The surface this antibody Fv covers is a patch of helices and loops on a DUF4258 domain-containing protein from Methanobrevibacter, where hydrophobic side chains lie among acidic and basic ones. All structures and outcomes here are computed predictions, not measurements, and real binding may differ.

Target sequence: MIFVRDYNIDEAREILKSQDPDNLKIIPHVEERWLERDFKINYTVDCLINKIPLSISKTYYNRFKLIYPHETKPTMDLYVIIEISDDENVSVITVYPEEKKRREHERKRR

Starting design: VH: QITLKESGPTLVKPTQTLTLTCTFSGFSSSTSAFNASWIRQPPGKALEWLALILSAGHKRNNPSLKSRLTVTKDTSKNQVVLTMTNMDPVDTATYYCARYSLIRGSDYWGQGTLVTVSS VL: DIQMTQSPSSLSTSVGDRVTITCRASQGIDDDLAWYQQKPGKAPKLLIYEASKLQSGVASRFSGSGSGTDFTFTISSLQPEDVATYFCQQNYKTPFTFGQGTKLEIK

Numbering runs sequentially along each chain, not by an antibody scheme. In the starting model, CDR-H2 lies along the target helix bearing E31, W34 and L35, CDR-H3 reaches target D22, W34 and N42, and acidic CDR-L1 faces target R37 and K40. Each variant is built on, and compared with, the parent sequence, meaning the best design so far.

Variant 1 alters the binder by swapping N to G at heavy-chain position 35. Its predicted grip on the target tightens. The asparagine, in CDR-H1, only grazes target E31, the glycine makes no lasting contact, and heavy-chain S101 loses its hydrogen bond to target D22. The contacts do not explain the gain, though removing a side chain may let neighboring loops settle differently. The swap is carried forward.

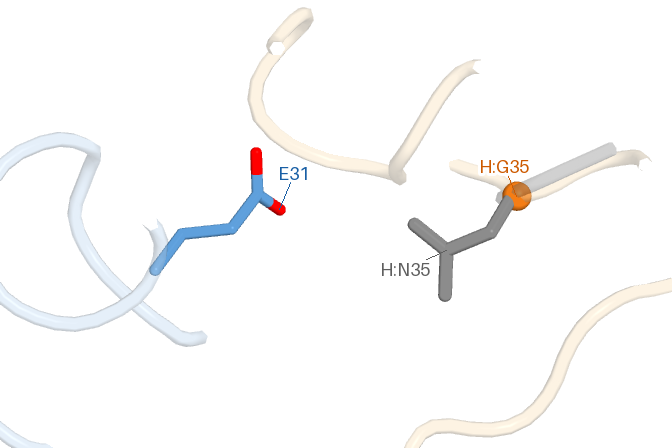
Heavy-chain N to G at position 35 near target E31, with the old side chain gray, the new residue orange and the target blue. Dashes in these pictures mark polar contacts in a single prediction; a bond that most other predictions lack is treated as absent in the text.

Variant 2 changes E to T at light-chain position 50, and the computed verdict is neutral for binding. The CDR-L2 glutamate both rests against target N42 and hydrogen-bonds to it. The shorter threonine keeps only the hydrogen bond, and the backbone bond from heavy-chain I103 to that asparagine disappears. A hydroxyl seems an adequate partner for this uncharged amide. The parent sequence stands.

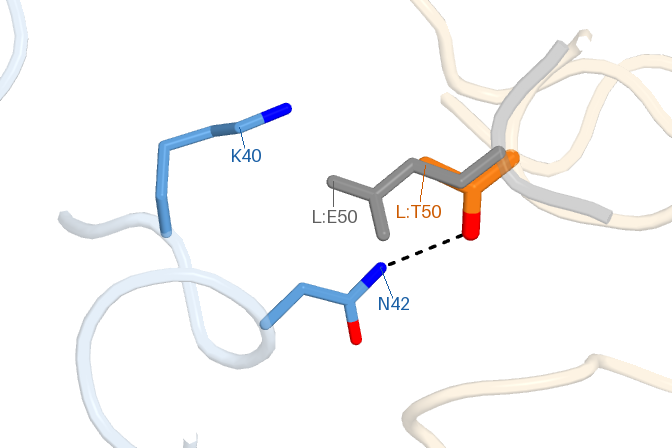
Light-chain E to T at position 50, with target K40 and N42.

Variant 3, S to L at heavy-chain position 29, makes a modelled interaction that gains strength over the parent sequence. Neither residue at this CDR-H1 site touches the target consistently, and heavy-chain R99 loses its salt bridge to target D22, so the contacts offer no explanation. Leucine might help anchor the loop against the antibody's own core. It joins the parent sequence.

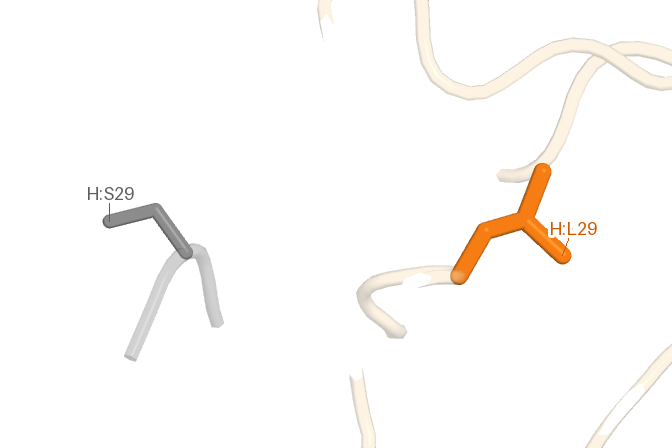
Heavy-chain S to L at position 29, with the old binder laid onto the new pose and no target residue near enough to draw.

Variant 4 pairs A to M at heavy-chain position 33 with Y to W at light-chain position 92. Placed in the parent sequence, they shift predicted binding favorably. In CDR-H1, alanine touches only target I26, whereas methionine spans target L24, I26 and I41. In CDR-L3, tryptophan keeps the backbone hydrogen bond to target R37.

Elsewhere, heavy-chain L52 meets target W34, and light-chain D30 gains a salt bridge to target K40 while nearing the like-charged target E71. Heavy-chain H58 and L102 lose their packing against target E31 and I41, respectively. A flexible nonpolar chain filling a hydrophobic patch is a plausible source of the gain, but neither swap is tested alone. Both are carried forward.

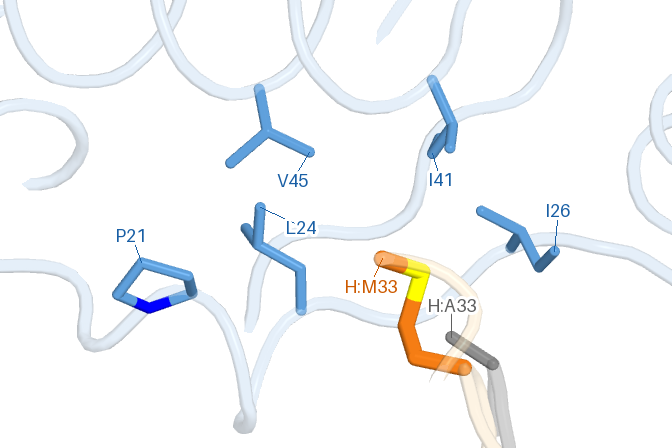
Heavy-chain A to M at position 33, with target P21, L24, I26, I41 and V45.

For variant 5, E to S at light-chain position 50, predicted affinity stays level with the parent sequence. Serine gives up the glutamate's packing against target N42 but retains the hydrogen bond. As with threonine, this suggests that neither length nor negative charge is required. Glutamate stays.

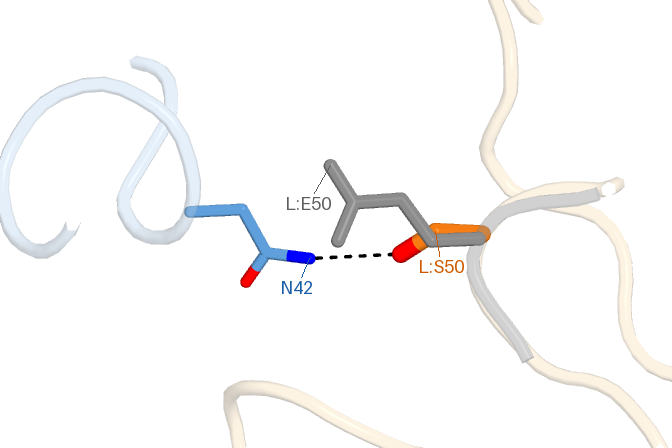
Light-chain E to S at position 50, beside target N42.

Where L to F is made at heavy-chain position 52, in variant 6, expected affinity is preserved. The CDR-H2 leucine touches target W34, and phenylalanine extends to target L35 too. Heavy-chain H58 also reaches that leucine and light-chain F96 meets target R37, but heavy-chain L54 loses contact with target L35. The ring appears mainly to redistribute packing, and it is not kept.

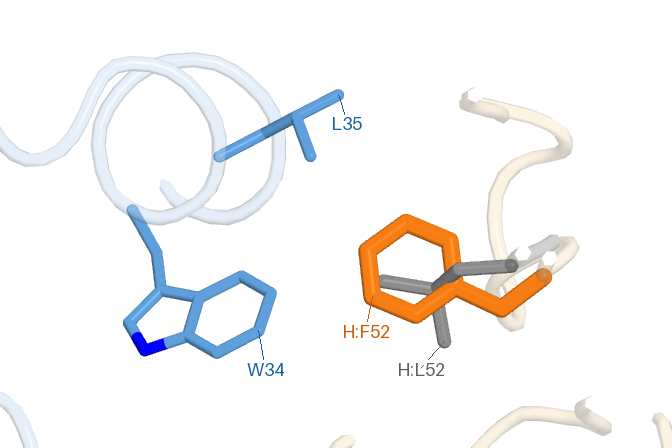
Heavy-chain L to F at position 52, with target W34 and L35.

Variant 7 alters the binder by S to M at heavy-chain position 32 and W to Q at light-chain position 92. Its modelled grip remains as it was. Both CDR-H1 residues lie against target K25, but methionine trades serine's hydrogen bond to the target I26 backbone for packing against that residue. Glutamine keeps the backbone bond to target R37, and light-chain D30 is no longer near target E71. The effects may be small or may cancel, and neither swap is adopted.

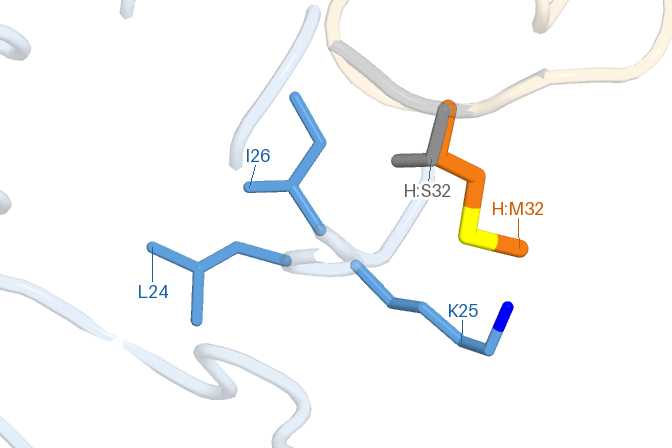
Heavy-chain S to M at position 32, with target L24, K25 and I26.

Variant 8 changes A to V at heavy-chain position 56, with a neutral verdict for predicted binding. This CDR-H2 residue keeps its contact with target P28 and its backbone hydrogen bond to target E31, which valine now also leans on. Meanwhile heavy-chain H58 comes off target P28, heavy-chain M33 comes off target I26, and light-chain D31 nears the acidic target E71. These changes may offset the added packing. Alanine stays.

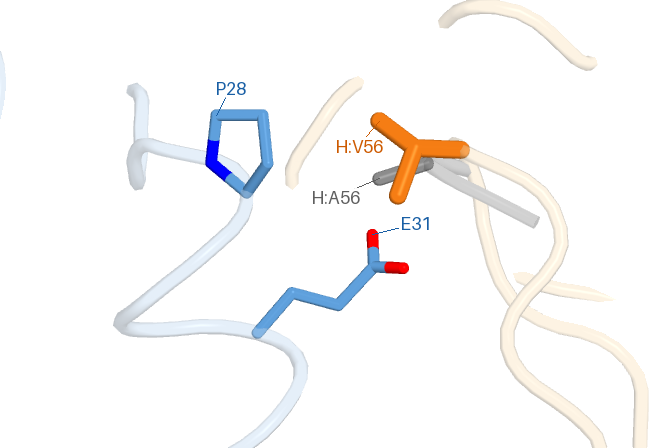
Heavy-chain A to V at position 56, with target P28 and E31.

Variant 9, D to E at light-chain position 32, keeps the computed interaction strength of the parent sequence. The CDR-L1 aspartate, salt-bridged to target R37 at the start, now only brushes target R37 and K40. The longer glutamate rests against the lysine without forming a salt bridge, which may be why its reach adds nothing evident. The swap is set aside.

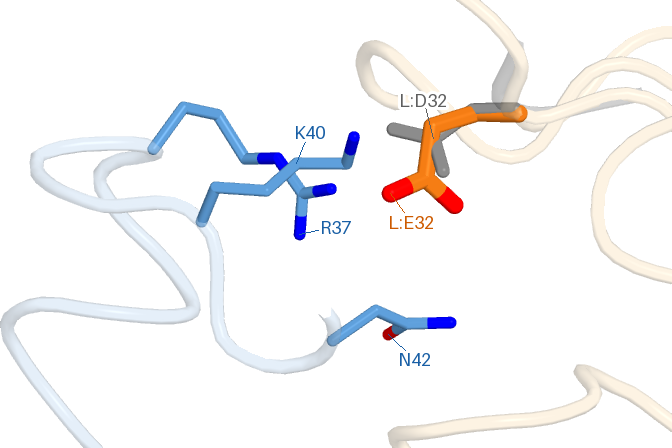
Light-chain D to E at position 32, with target R37, K40 and N42.

Variant 10 places Y to F at heavy-chain position 100 in the parent sequence and leaves predicted binding where it was. Either CDR-H3 ring sits against target W34, although heavy-chain L52 loses its own contact with that tryptophan in the variant. The tyrosine hydroxyl looks dispensable, as is reasonable for a largely nonpolar contact. Tyrosine is retained.

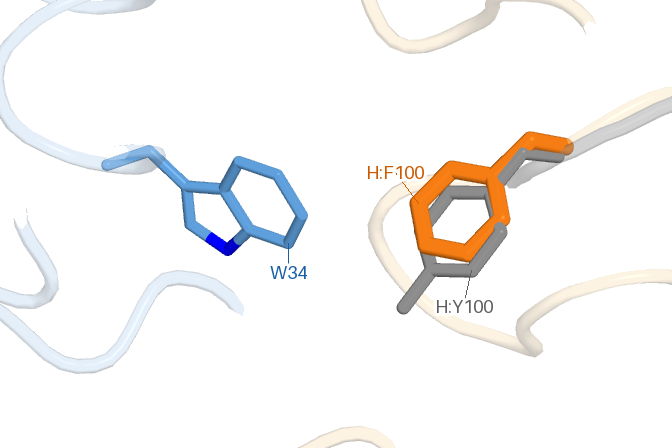
Heavy-chain Y to F at position 100, beside target W34.

For variant 11, R to K at heavy-chain position 60, modelled affinity holds level. Both CDR-H2 residues lie against target L35 and form a salt bridge with target E36. Each offers an aliphatic stem ending in a positive charge, which seems to suit a leucine next to a glutamate. The parent sequence keeps arginine.

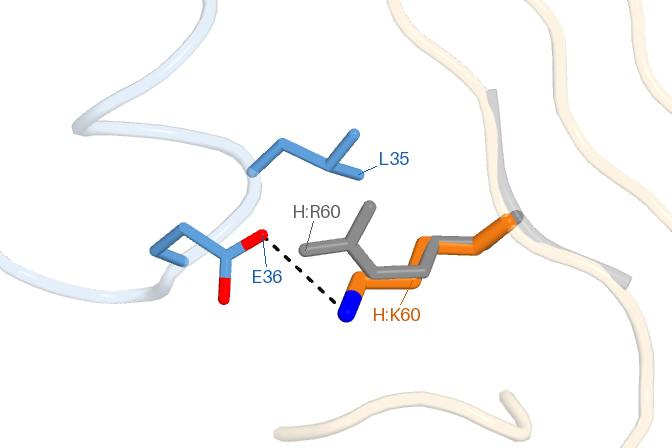
Heavy-chain R to K at position 60, with target L35 and E36.

Where D to T is made at light-chain position 32, in variant 12, predicted affinity is preserved. Aspartate skims target R37 and K40, and threonine skims only the lysine. Light-chain F96 gains contact with target W34, while light-chain D31 approaches target E71. Together with the glutamate result, this suggests that charge at position 32 contributes little. The swap is not kept.

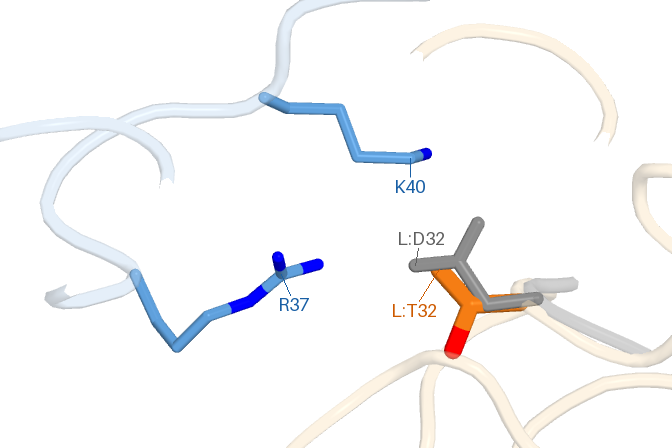
Light-chain D to T at position 32, with target R37 and K40.

Variant 13 alters the binder by H to R at heavy-chain position 58 and R to N at heavy-chain position 104. Its predicted grip loosens. In CDR-H2, histidine touches target P28 and E32 and hydrogen-bonds to target E31. Arginine loses that bond and the proline contact, instead lying along target E31, E32 and L35 with a salt bridge to E32. In CDR-H3, asparagine gives up the salt bridge to target D22 and finds no stable partner.

New contacts from heavy-chain S55, R60 and I103 to target E31, E32 and N42, respectively, do not rescue the variant, and I103 also leaves target P21. Losing the charge pair at target D22 is a plausible cause, but the swaps are not separated. Both are dropped.

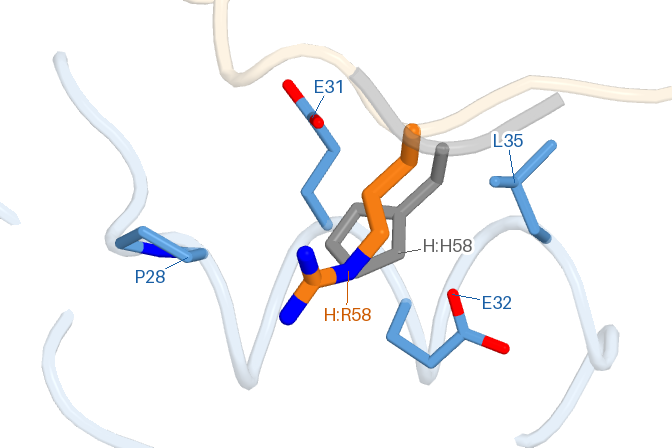
Heavy-chain H to R at position 58, with target P28, E31, E32 and L35.

Variant 14, I to L at heavy-chain position 103, matches the parent sequence in computed interaction strength. Leucine preserves this CDR-H3 residue's contact with target P21 and backbone hydrogen bond to target N42, and adds packing against target I41, N42 and V45. The contacts do not show why this wider footprint brings no advantage. Isoleucine stays.

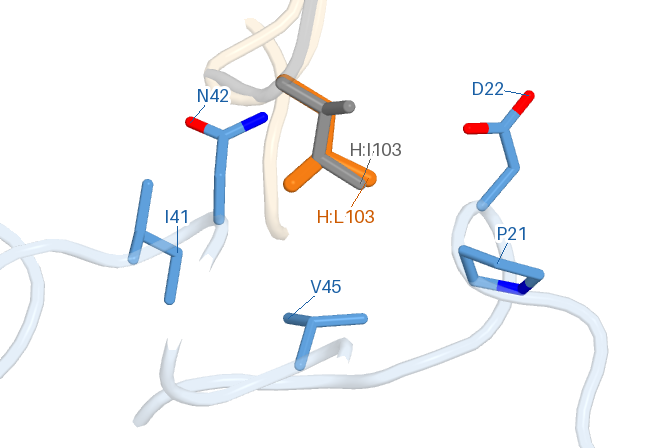
Heavy-chain I to L at position 103, with target P21, D22, I41, N42 and V45.

Variant 15 puts L to F at heavy-chain position 52 and D to L at light-chain position 31 into the parent sequence, leaving expected binding unchanged. Phenylalanine again covers target W34 and L35, with heavy-chain H58 replacing heavy-chain L54 against the latter. The CDR-L1 leucine forfeits aspartate's salt bridge to target K40, which light-chain W92 now touches. Since phenylalanine alone is neutral, that bridge appears expendable, perhaps because light-chain D30 pairs with the same lysine. Neither swap is kept.

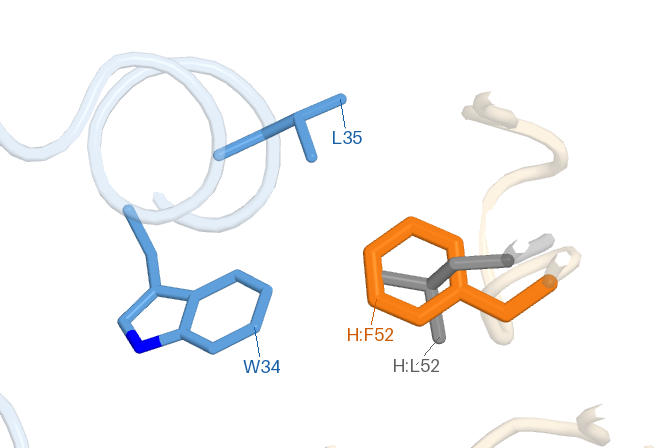
Heavy-chain L to F at position 52, beside target W34 and L35.

For variant 16, H to W at heavy-chain position 58, predicted affinity stays level. Tryptophan exchanges histidine's hydrogen bond to target E31 for one to the target P28 backbone, and rests against target E31 and E32. Heavy-chain S55 still bonds to target E31, though no longer through the backbone. Either hydrogen-bonding ring seems to serve, and histidine remains.

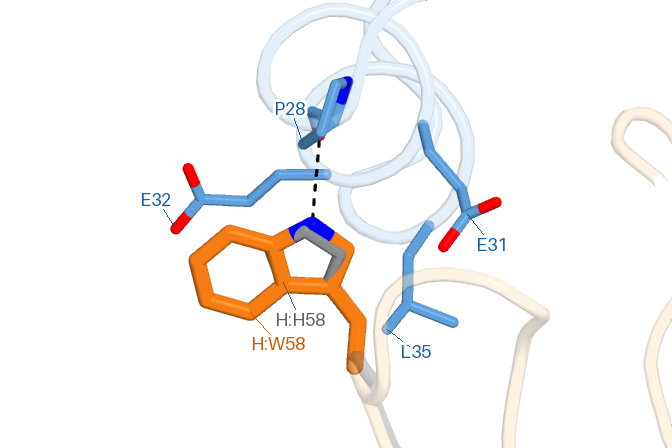
Heavy-chain H to W at position 58, with target P28, E31, E32 and L35.

Where M to I is made at heavy-chain position 33, in variant 17, modelled affinity is preserved. The shorter, branched isoleucine keeps target I26 and touches target D22, but gives up target L24 and I41. Methionine's full reach therefore seems unnecessary, which cautions against crediting those particular contacts for variant 4. Methionine stays.

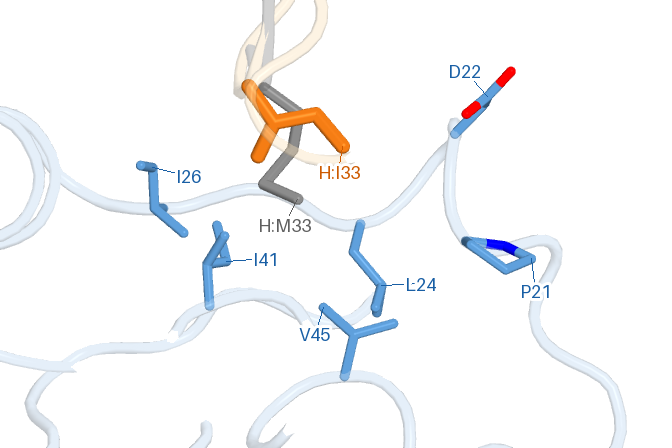
Heavy-chain M to I at position 33, with target residues including D22, L24, I26 and I41.

Variant 18 alters the binder by Y to L at heavy-chain position 100 and W to Y at light-chain position 92. Its predicted grip is unchanged. Leucine loses the ring's contact with target W34, and heavy-chain L52 shifts from that tryptophan to target L35. Light-chain F96 moves against target W34 and heavy-chain I103 reaches target V45, possibly compensating. The restored tyrosine lies against target R37 and hydrogen-bonds to it in place of the backbone bond, while light-chain D30 leaves both target K40 and E71. Neither swap is adopted.

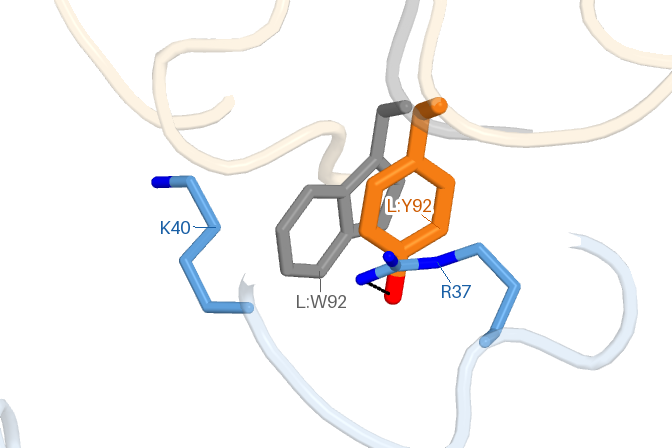
Light-chain W to Y at position 92, with target R37 and K40.

The best design overall is variant 4, which carries heavy-chain S to L at position 29, A to M at position 33 and N to G at position 35, plus light-chain Y to W at position 92. It is predicted to bind far better than the starting design, and its interface is modelled with confidence.

Final design: VH: QITLKESGPTLVKPTQTLTLTCTFSGFSLSTSMFGASWIRQPPGKALEWLALILSAGHKRNNPSLKSRLTVTKDTSKNQVVLTMTNMDPVDTATYYCARYSLIRGSDYWGQGTLVTVSS VL: DIQMTQSPSSLSTSVGDRVTITCRASQGIDDDLAWYQQKPGKAPKLLIYEASKLQSGVASRFSGSGSGTDFTFTISSLQPEDVATYFCQQNWKTPFTFGQGTKLEIK

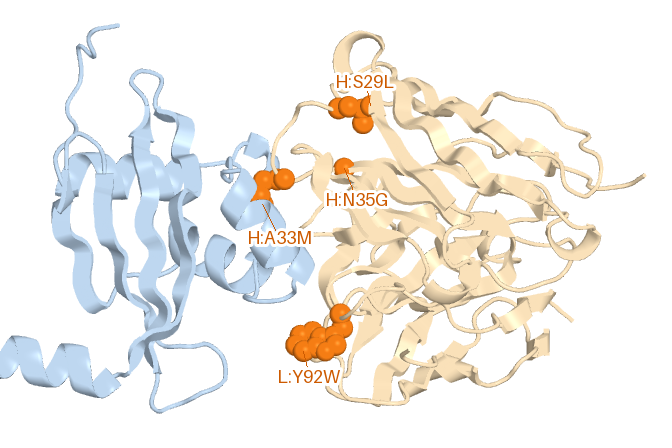
The whole final complex, with the target pale blue, the binder pale orange and side chains that differ from the start as orange spheres.

Against this target, the predictions favor nonpolar packing bordered by polar partners. Every gain involves CDR-H1: leucine at heavy-chain position 29 and glycine at 35, which presumably act indirectly, and methionine at 33, introduced alongside light-chain W92. Either methionine or isoleucine serves against target I26. Heavy-chain L52, L54, Y100 and L102 cover target W34 with aliphatic and aromatic side chains, and extra bulk at heavy-chain position 52 or 56 brings no predicted benefit.

Around that core, the models favor CDR-H2 backbone bonds to target E31, a hydrogen-bonding ring at heavy-chain position 58, and a long basic side chain at 60 for target L35 and E36. The light chain is permissive. A hydrogen-bonding residue at its position 50 suits target N42, several side chains at 92 engage target R37, and CDR-L1 can spare the acid at 31 or 32. The change to avoid is removing the heavy-chain R104 charge opposite target D22 while putting arginine at heavy-chain position 58. Added contacts alone are a poor guide to stronger predicted binding.